User: A tyrosine sits on a helical stretch of the site in question, near an alanine and two glutamines, with arginine-bearing strands nearby. The target is a bacterial addiction module toxin of the HicA family, and the binder is a nanobody, numbered sequentially along its chain and not by an antibody scheme.

Target: MKARALLARIRTKRQNVRFSDFVALIEALGFTFDRQRGSHRAYRHPCGAVLNIQESGGEAKSYQVVQLLQAVDAYGLTLK

Starting nanobody: EVQLQASGGGFVQPGGSLRLSCAASGYTLSIFNVGWFRQAPGKEREFVSAIRGGDSTETYYADSVKGRFTISRDNSKNTVYLQMNSLRAEDTATYYCAPAPKVRGRFSAAGANYWGQGTQVTVSS

This is the structural model for those sequences.
């Protein structure tokens, strides 16, 4: 799913987000990979936002989707 | 809708100390830089201090508070603190905490909808 469509969709449905699509979305929002600790991957945005994400059965966890939306709203992040 | 709540303010004599707390429900503070800002009546809101997001211990201070104020965070309590020592009359203000994106090397508060009501600090003899 394209990043713009996924960003719109996750505002109403946070479940069933493919992990690869989620990673593509956070990168399109300007996050870059920072480090990995076990199964968790940390991504950082130049504005200072940090997301720790973990794949679950090929999908992103819904609380991680919520955290992304919190960062988008608080920092006014936009797609490139 | 999420607001960061500042607390711990009060009335204190010059030279005194206070510790402010910044907490949020439904909001994971560790994903943000968190900043302290203050506003005295008739003045514009000004930057006081910030702490970088994640597990970082990187901290920043306005020149007017360096050496007197210490910002810290406890991610296990989802809380950011501001220890204020050697308080002066000019520190009198309402103190707010907010997500504080860093843009062009400067911290600015994220939009006003995140500020909450703040906590009053009054330094007077």
């Amino acid at each position: 799913m394209k990043a713009r469509a996924l960003l719109a969709r996750i505002r109403t449905k946070r479940q069933n987000v493919r992990f690869s699509d989620f990673v593509a979305l956070i990168e399109a929002l300007g996050f870059t990979f920072d480090r990995q600790r076990g199964s968790h991957r940390a991504y950082r945005h130049p504005c200072g936002a940090v997301l720790n994400i973990q794949e679950s059965g090929g999908e992103a966890k819904s609380y991680q989707v919520v955290q992304l939306l919190q960062a988008v709203d608080a920092y006014g992040l936009t797609l490139k | 809708e999420v607001q960061l709540q500042a607390s711990g303010g009060g009335f204190v004599q010059p030279g005194g100390s206070l510790r402010l707390s910044c907490a949020a429900s439904g909001y994971t503070l560790s994903i943000f830089n968190v900043g302290w800002f203050r506003q005295a009546p008739g003045k514009e809101r000004e930057f006081v201090s910030a702490i970088r997001g994640g597990d970082s211990t990187e901290t920043y201070y306005a020149d007017s508070v360096k050496g007197r104020f210490t910002i810290s965070r406890d991610n296990s309590k989802n809380t950011v603190y501001l220890q204020m020592n050697s308080l002066r009359a000019e520190d009198t203000a309402t103190y707010y905490c907010a997500p504080a994106p860093k843009v062009r090397g400067r911290f600015s508060a994220a939009g006003a909808n995140y500020w909450g009501q703040g906590t009053q600090v009054t330094v007077s003899s």

What kind of evidence is there?

Expert: All structures and binding changes are computed, not measured, and reflect how a structure prediction model rates each variant's interface. Every substitution is in the nanobody, and each round is compared with the parent sequence, the best design so far.

User: What does p.Phe32Val in CDR1 do?

Expert: The starting nanobody has no reliable placement on the target, so Phe32 has no assignable partners. The smaller, branched valine is predicted to leave binding about the same, and the placement stays uncertain.

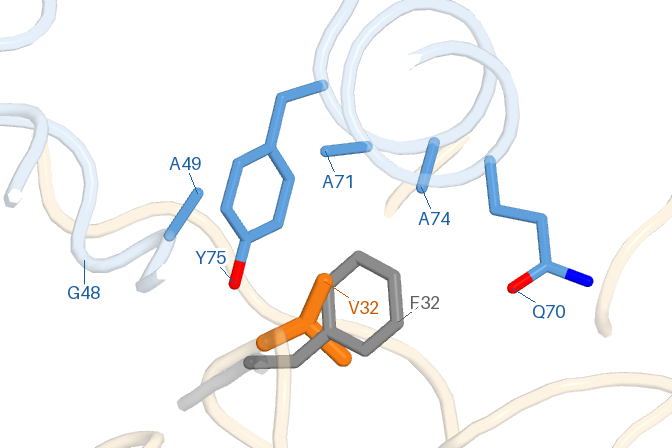
The p.Phe32Val substitution, old side chain gray and new one orange, with target residues including Ala74 and Tyr75 in blue. Only one of the repeated predictions is pictured each time, with dashes for its possible hydrogen bonds; a bond that most other predictions lack is treated as absent in the text.

User: And p.Gly26Asn, also in CDR1?

Expert: Gly26 likewise has no known partners. Predicted binding is essentially unchanged when it gains an amide side chain, so the parent sequence stays.

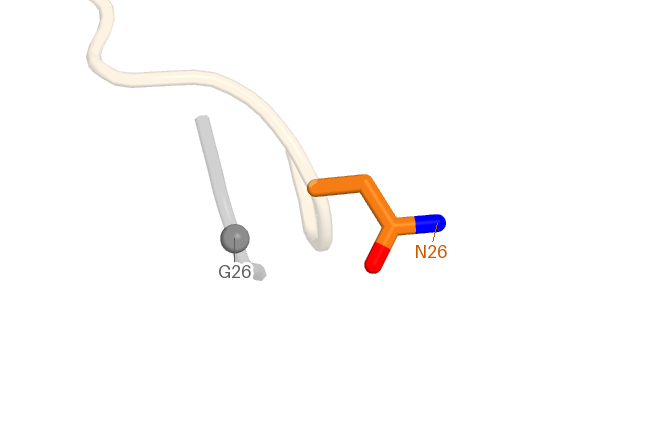
The p.Gly26Asn substitution, with no target residue close enough to draw.

User: What about p.Gly26Pro and p.Phe32Arg with p.Asp55Ser in CDR2?

Expert: None of the three original residues has a dependable contact. Together the substitutions are predicted to diminish binding. They stiffen the backbone, add a positive charge and remove a negative one, and these effects cannot be separated.

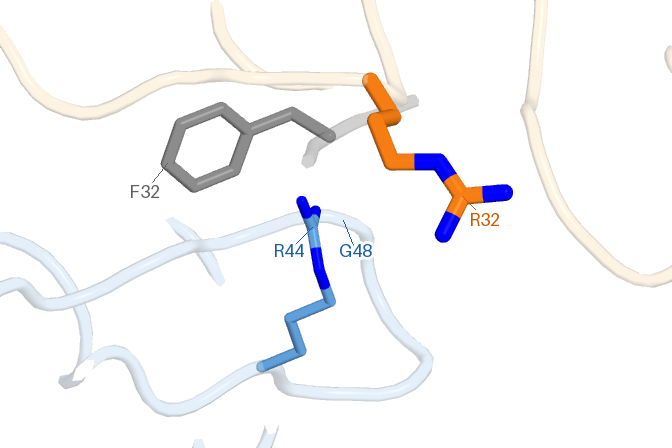
The p.Phe32Arg substitution, old binder overlaid on the new pose, with target Arg44 and Gly48.

User: How does p.Phe32Ala fare?

Expert: Cutting the unplaced ring back to a methyl group is predicted to diminish binding. Lost hydrophobic surface may be the reason, though the model is too uncertain to show it.

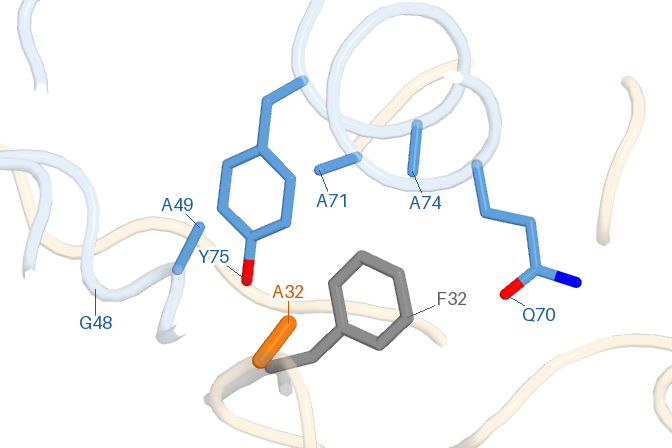
The p.Phe32Ala substitution, with target Ala71, Ala74 and Tyr75.

User: What about p.Gly53Arg in CDR2?

Expert: Gly53 has no established contact, and arginine here is predicted to diminish binding. A bulky cation might suit the target's arginine-bearing strands poorly, but that is conjecture.

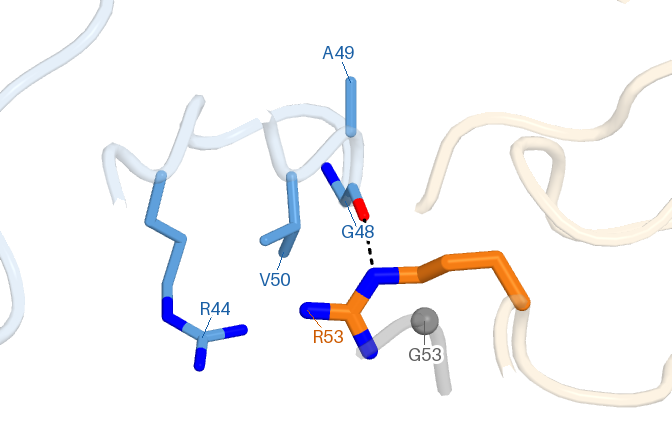
The p.Gly53Arg substitution, with target Arg44, Gly48, Ala49 and Val50.

User: Suppose p.Arg52Ile in CDR2 comes with p.Ala110Ser and p.Tyr114Leu in CDR3?

Expert: What the original residues touch is unresolved. The combination is predicted to leave binding roughly level, still without a settled pose. Opposing effects could be hidden within it.

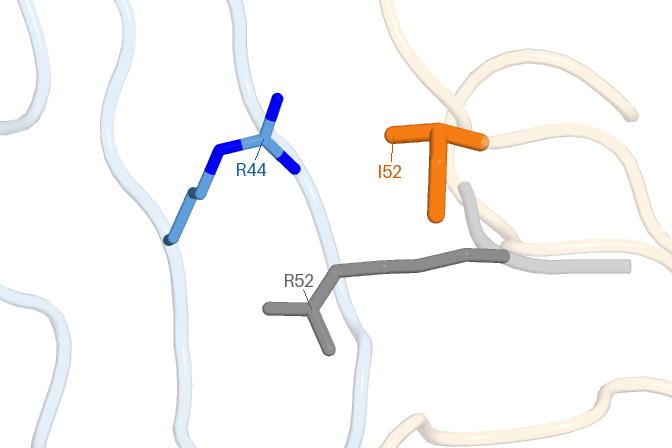
The p.Arg52Ile substitution, with target Arg44.

User: What happens with p.Phe32Asp?

Expert: Phe32, its partners still undefined, gives way to a small acid. This is predicted to diminish binding, perhaps because the position prefers a nonpolar group to a charge.

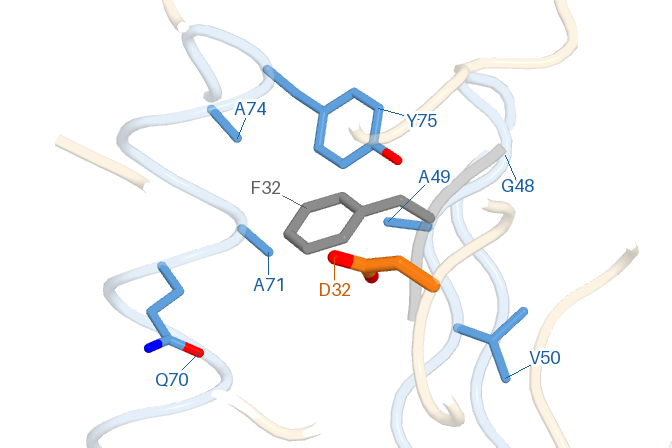
The p.Phe32Asp substitution, with target Val50, Ala71, Ala74 and Tyr75.

User: And p.Tyr114Leu alone?

Expert: Tyr114 has no trustworthy contact in the parent sequence. Binding is predicted to hold steady with leucine, so the ring and hydroxyl seem to matter little in this background.

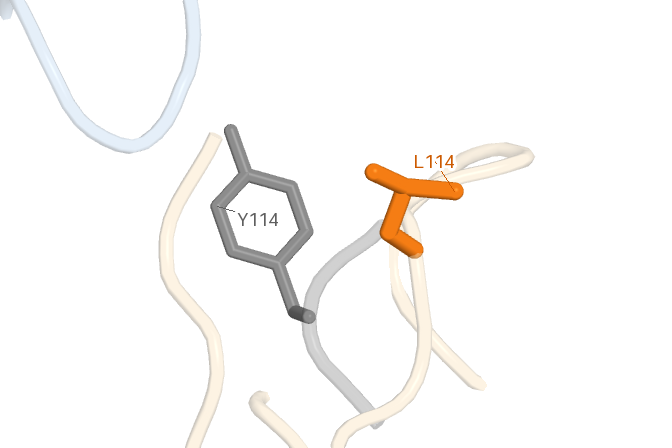
The p.Tyr114Leu substitution, old binder overlaid on the new pose, with no target residue close enough to draw.

User: What does p.Phe32His do?

Expert: It exchanges the unplaced phenyl ring for a smaller, more polar one, and is predicted to diminish binding. No reliable pose emerges, but a ring alone appears insufficient.

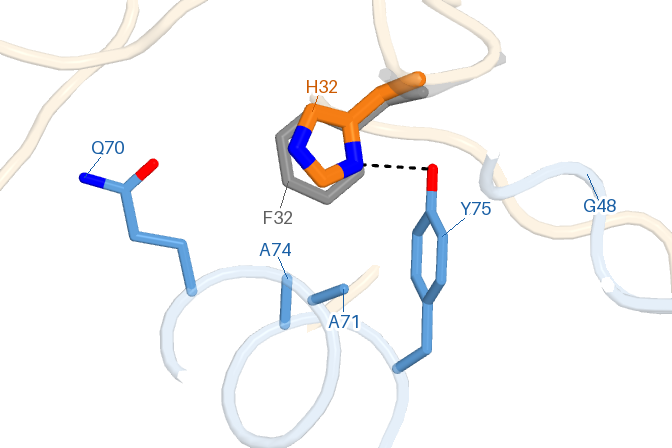
The p.Phe32His substitution, with target Ala71, Ala74 and Tyr75.

User: How about p.Tyr27Arg in CDR1 with p.Pro99Gly and p.Gly111Ser in CDR3?

Expert: No partners can be assigned to the old residues. The set is predicted to diminish binding. It removes an aromatic ring and alters CDR3 flexibility at once, leaving the cause open.

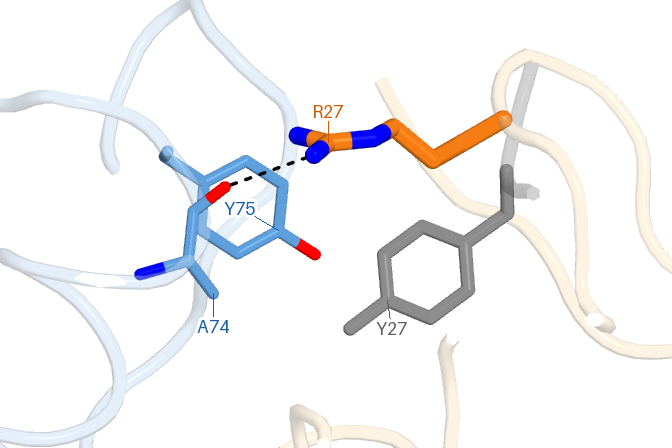
The p.Tyr27Arg substitution, old binder overlaid on the new pose, with target Ala74 and Tyr75.

User: And p.Ile31Thr in CDR1 with p.Phe32Asn and p.Gly53Arg?

Expert: These positions also lack defined contacts, and changing all three is predicted to diminish binding. Since p.Gly53Arg is unfavorable alone, the two polar CDR1 replacements cannot be judged from this round.

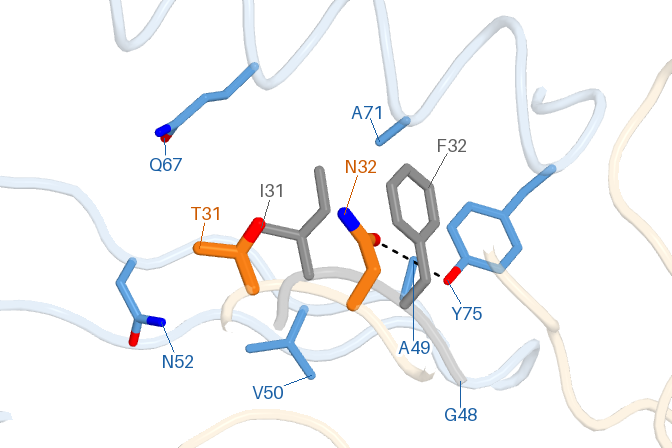
The p.Ile31Thr and p.Phe32Asn substitutions, with target residues including Val50, Gln67, Ala71 and Tyr75.

User: What about p.Gly26Gln with p.Gly54Arg and p.Ser56Arg in CDR2?

Expert: The three small residues have no firm partners. Enlarging them is predicted to diminish binding, possibly through the added positive charge, although no dependable structure supports that. The starting nanobody remains the parent sequence.

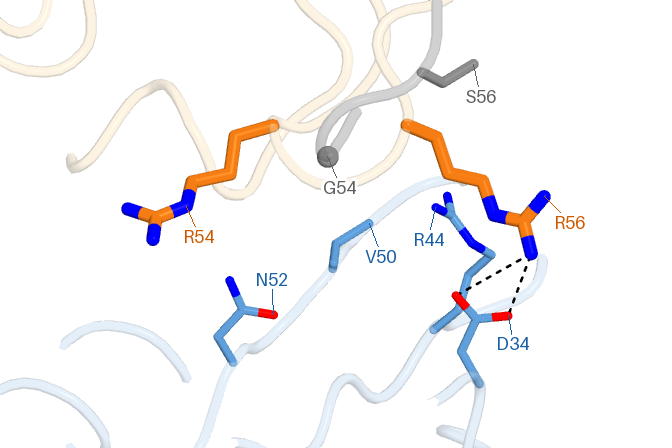
The p.Ser56Arg and p.Gly54Arg substitutions, with target Asp34, Arg44, Val50 and Asn52.

User: What does p.Ala100Val in CDR3 do?

Expert: Ala100 has no assignable contact. Valine is predicted to boost binding greatly, and this variant becomes the parent sequence. The nanobody now takes a defined pose, yet Val100 only grazes target Gly48, too little to explain the gain. Its branched side chain may instead steady CDR3 and the neighboring loops.

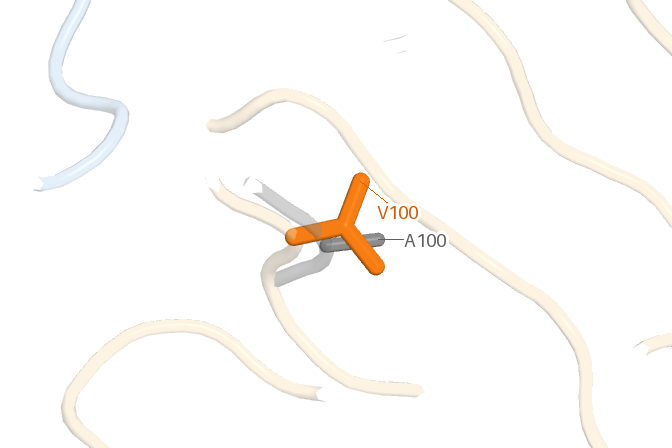
The p.Ala100Val substitution, old binder overlaid on the new pose, with no target residue close enough to draw.

User: How does p.Phe32Val fare in this background?

Expert: Phe32 now rests against Ala74 and Tyr75 on the target helix. Valine is predicted to diminish binding sharply, and the defined pose disappears. A large hydrophobic ring probably covers this patch as valine cannot, which also fits the losses with alanine, aspartate and histidine. The same substitution may look neutral in the first round because there is no settled interface to lose.

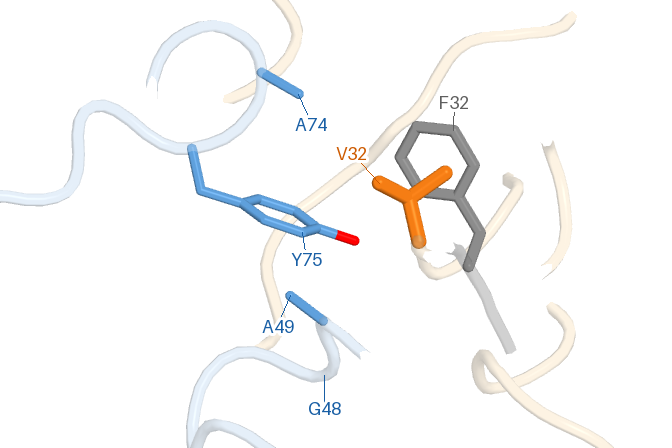
The p.Phe32Val substitution, with target Gly48, Ala49, Ala74 and Tyr75.

User: And p.Ile31Val?

Expert: Ile31 makes a backbone-to-backbone hydrogen bond with target Val50, while its side chain lies against Gln67, Gln70 and Ala71 of the helix. Shortening it by one carbon is predicted to diminish binding, so isoleucine stays.

Val31 keeps the backbone bond and the Gln67 contact but loses the other two, and the pose shifts. Nanobody Val2 and Tyr27 leave target Ala74, and Thr28 moves its hydrogen bond from target Gln70 to Gln67. Nanobody Phe32 gains contact with Gln70, and Asn33 bonds to the backbone of target Cys47, apparently without compensating. Isoleucine's extra reach likely helps seat CDR1 between strand and helix.

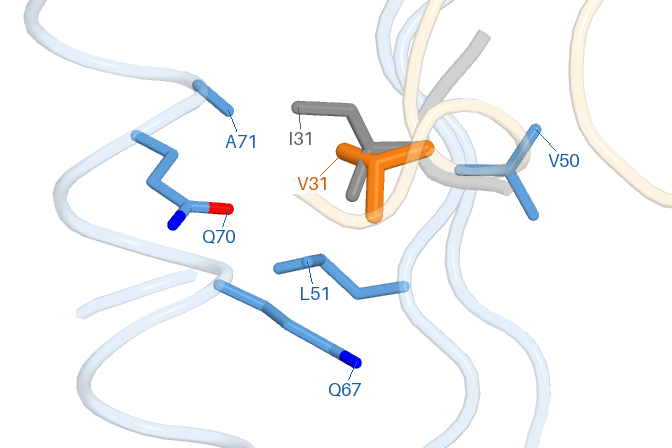
The p.Ile31Val substitution, with target Val50, Leu51, Gln67, Gln70 and Ala71.

User: What about p.Pro101Val in CDR3?

Expert: Pro101 only brushes the target's Pro46, Cys47 and Gly48, where a loop enters a strand. The substitution is predicted to boost binding and joins Val100 in the parent sequence. Val101 nestles against Cys47, and nanobody Tyr27 gains a hydrogen bond to target Asp73. Closer nonpolar contact, or release of proline's backbone constraint, could account for the gain.

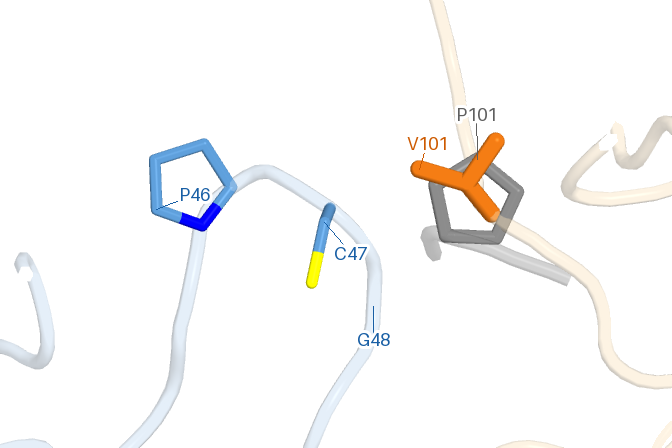
The p.Pro101Val substitution, with target Pro46, Cys47 and Gly48.

User: What happens with p.Arg52Tyr and p.Glu58Asp in CDR2, plus p.Tyr114Arg?

Expert: Nanobody Arg52 sits near the like charge of target Arg44, Glu58 has no persistent contact, and Tyr114 hydrogen-bonds to the backbone of target Ala74. The trio is predicted to boost binding, and all three are carried forward.

Tyr52 lies against Arg44, Asp58 forms a salt bridge with target Arg35, and Arg114 has no lasting contact. Nanobody Asn33 also gains a hydrogen bond to Arg44, and Ala112 meets target Tyr75. Relieving repulsion and pairing opposite charges plausibly suit these basic strands, but no substitution can be credited alone. The earlier combination containing p.Arg52Ile also removes that charge, without a predicted gain in its unsettled background.

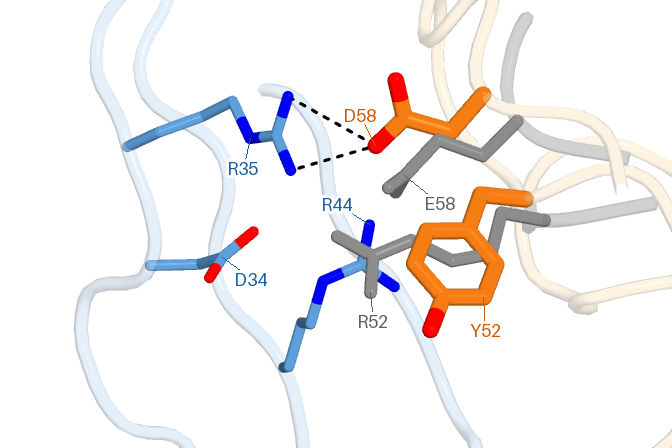
The p.Arg52Tyr and p.Glu58Asp substitutions, with target Asp34, Arg35 and Arg44.

User: And p.Gly54Gln?

Expert: Gly54 makes only glancing contact with target Val50 and Asn52. Glutamine is predicted to diminish binding and is not kept. It reaches Asn52, but nanobody Asn33 and Tyr52 both lose their contacts with target Arg44. A side chain here may push CDR2 out of position, consistent with the loss in the combination containing p.Gly54Arg.

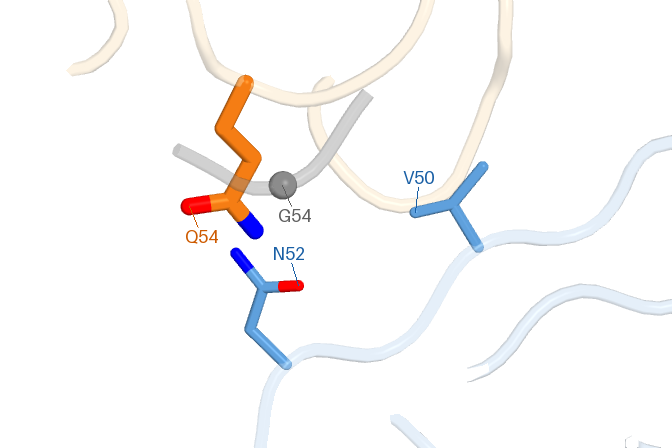
The p.Gly54Gln substitution, with target Val50 and Asn52.

User: Which design comes out best overall?

Expert: The one carrying p.Arg52Tyr, p.Glu58Asp, p.Ala100Val, p.Pro101Val and p.Tyr114Arg. It has a confidently modelled interface and is predicted to bind far better than the start.

Final nanobody: EVQLQASGGGFVQPGGSLRLSCAASGYTLSIFNVGWFRQAPGKEREFVSAIYGGDSTDTYYADSVKGRFTISRDNSKNTVYLQMNSLRAEDTATYYCAPVVKVRGRFSAAGANRWGQGTQVTVSS

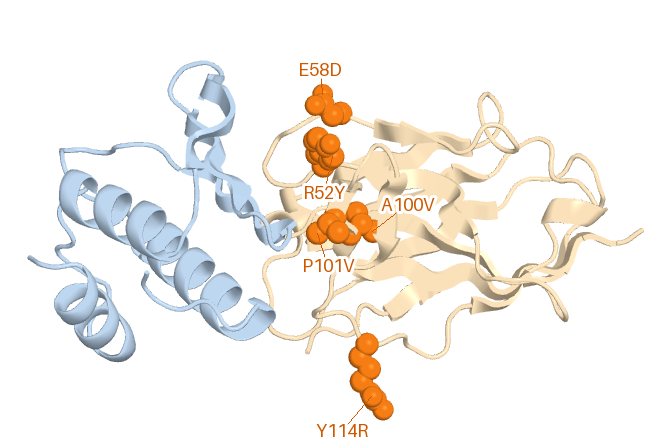
The whole final complex, target pale blue and binder pale orange, with side chains that differ from the start as orange spheres.

User: What does this target want from a binder?

Expert: The predictions favor a largely hydrophobic CDR1 against the target helix. Nanobody Phe32 supplies a large nonpolar ring for Ala74 and Tyr75. Ile31 reaches Gln67, Gln70 and Ala71 while its backbone pairs with target Val50. Around them, nanobody Tyr27 covers Gln70 and Ala74 and hydrogen-bonds to Asp73, Thr28 hydrogen-bonds to Gln70, and Val2 and Ala112 touch Ala74 and Tyr75 respectively.

On the strands, the favored partners are aromatic, polar or acidic: nanobody Tyr52 and Asn33 for target Arg44, Asp55 for Asn52, and Asp58 for Arg35. In CDR3, valines are favored at 100 and 101, although neither is among the main final contacts, so they may act through loop shape.

The predictions argue against shortening Ile31, making position 32 smaller or more polar, putting bulky side chains on Gly53 or Gly54, and probably adding positive charge to CDR2 near the target's arginines.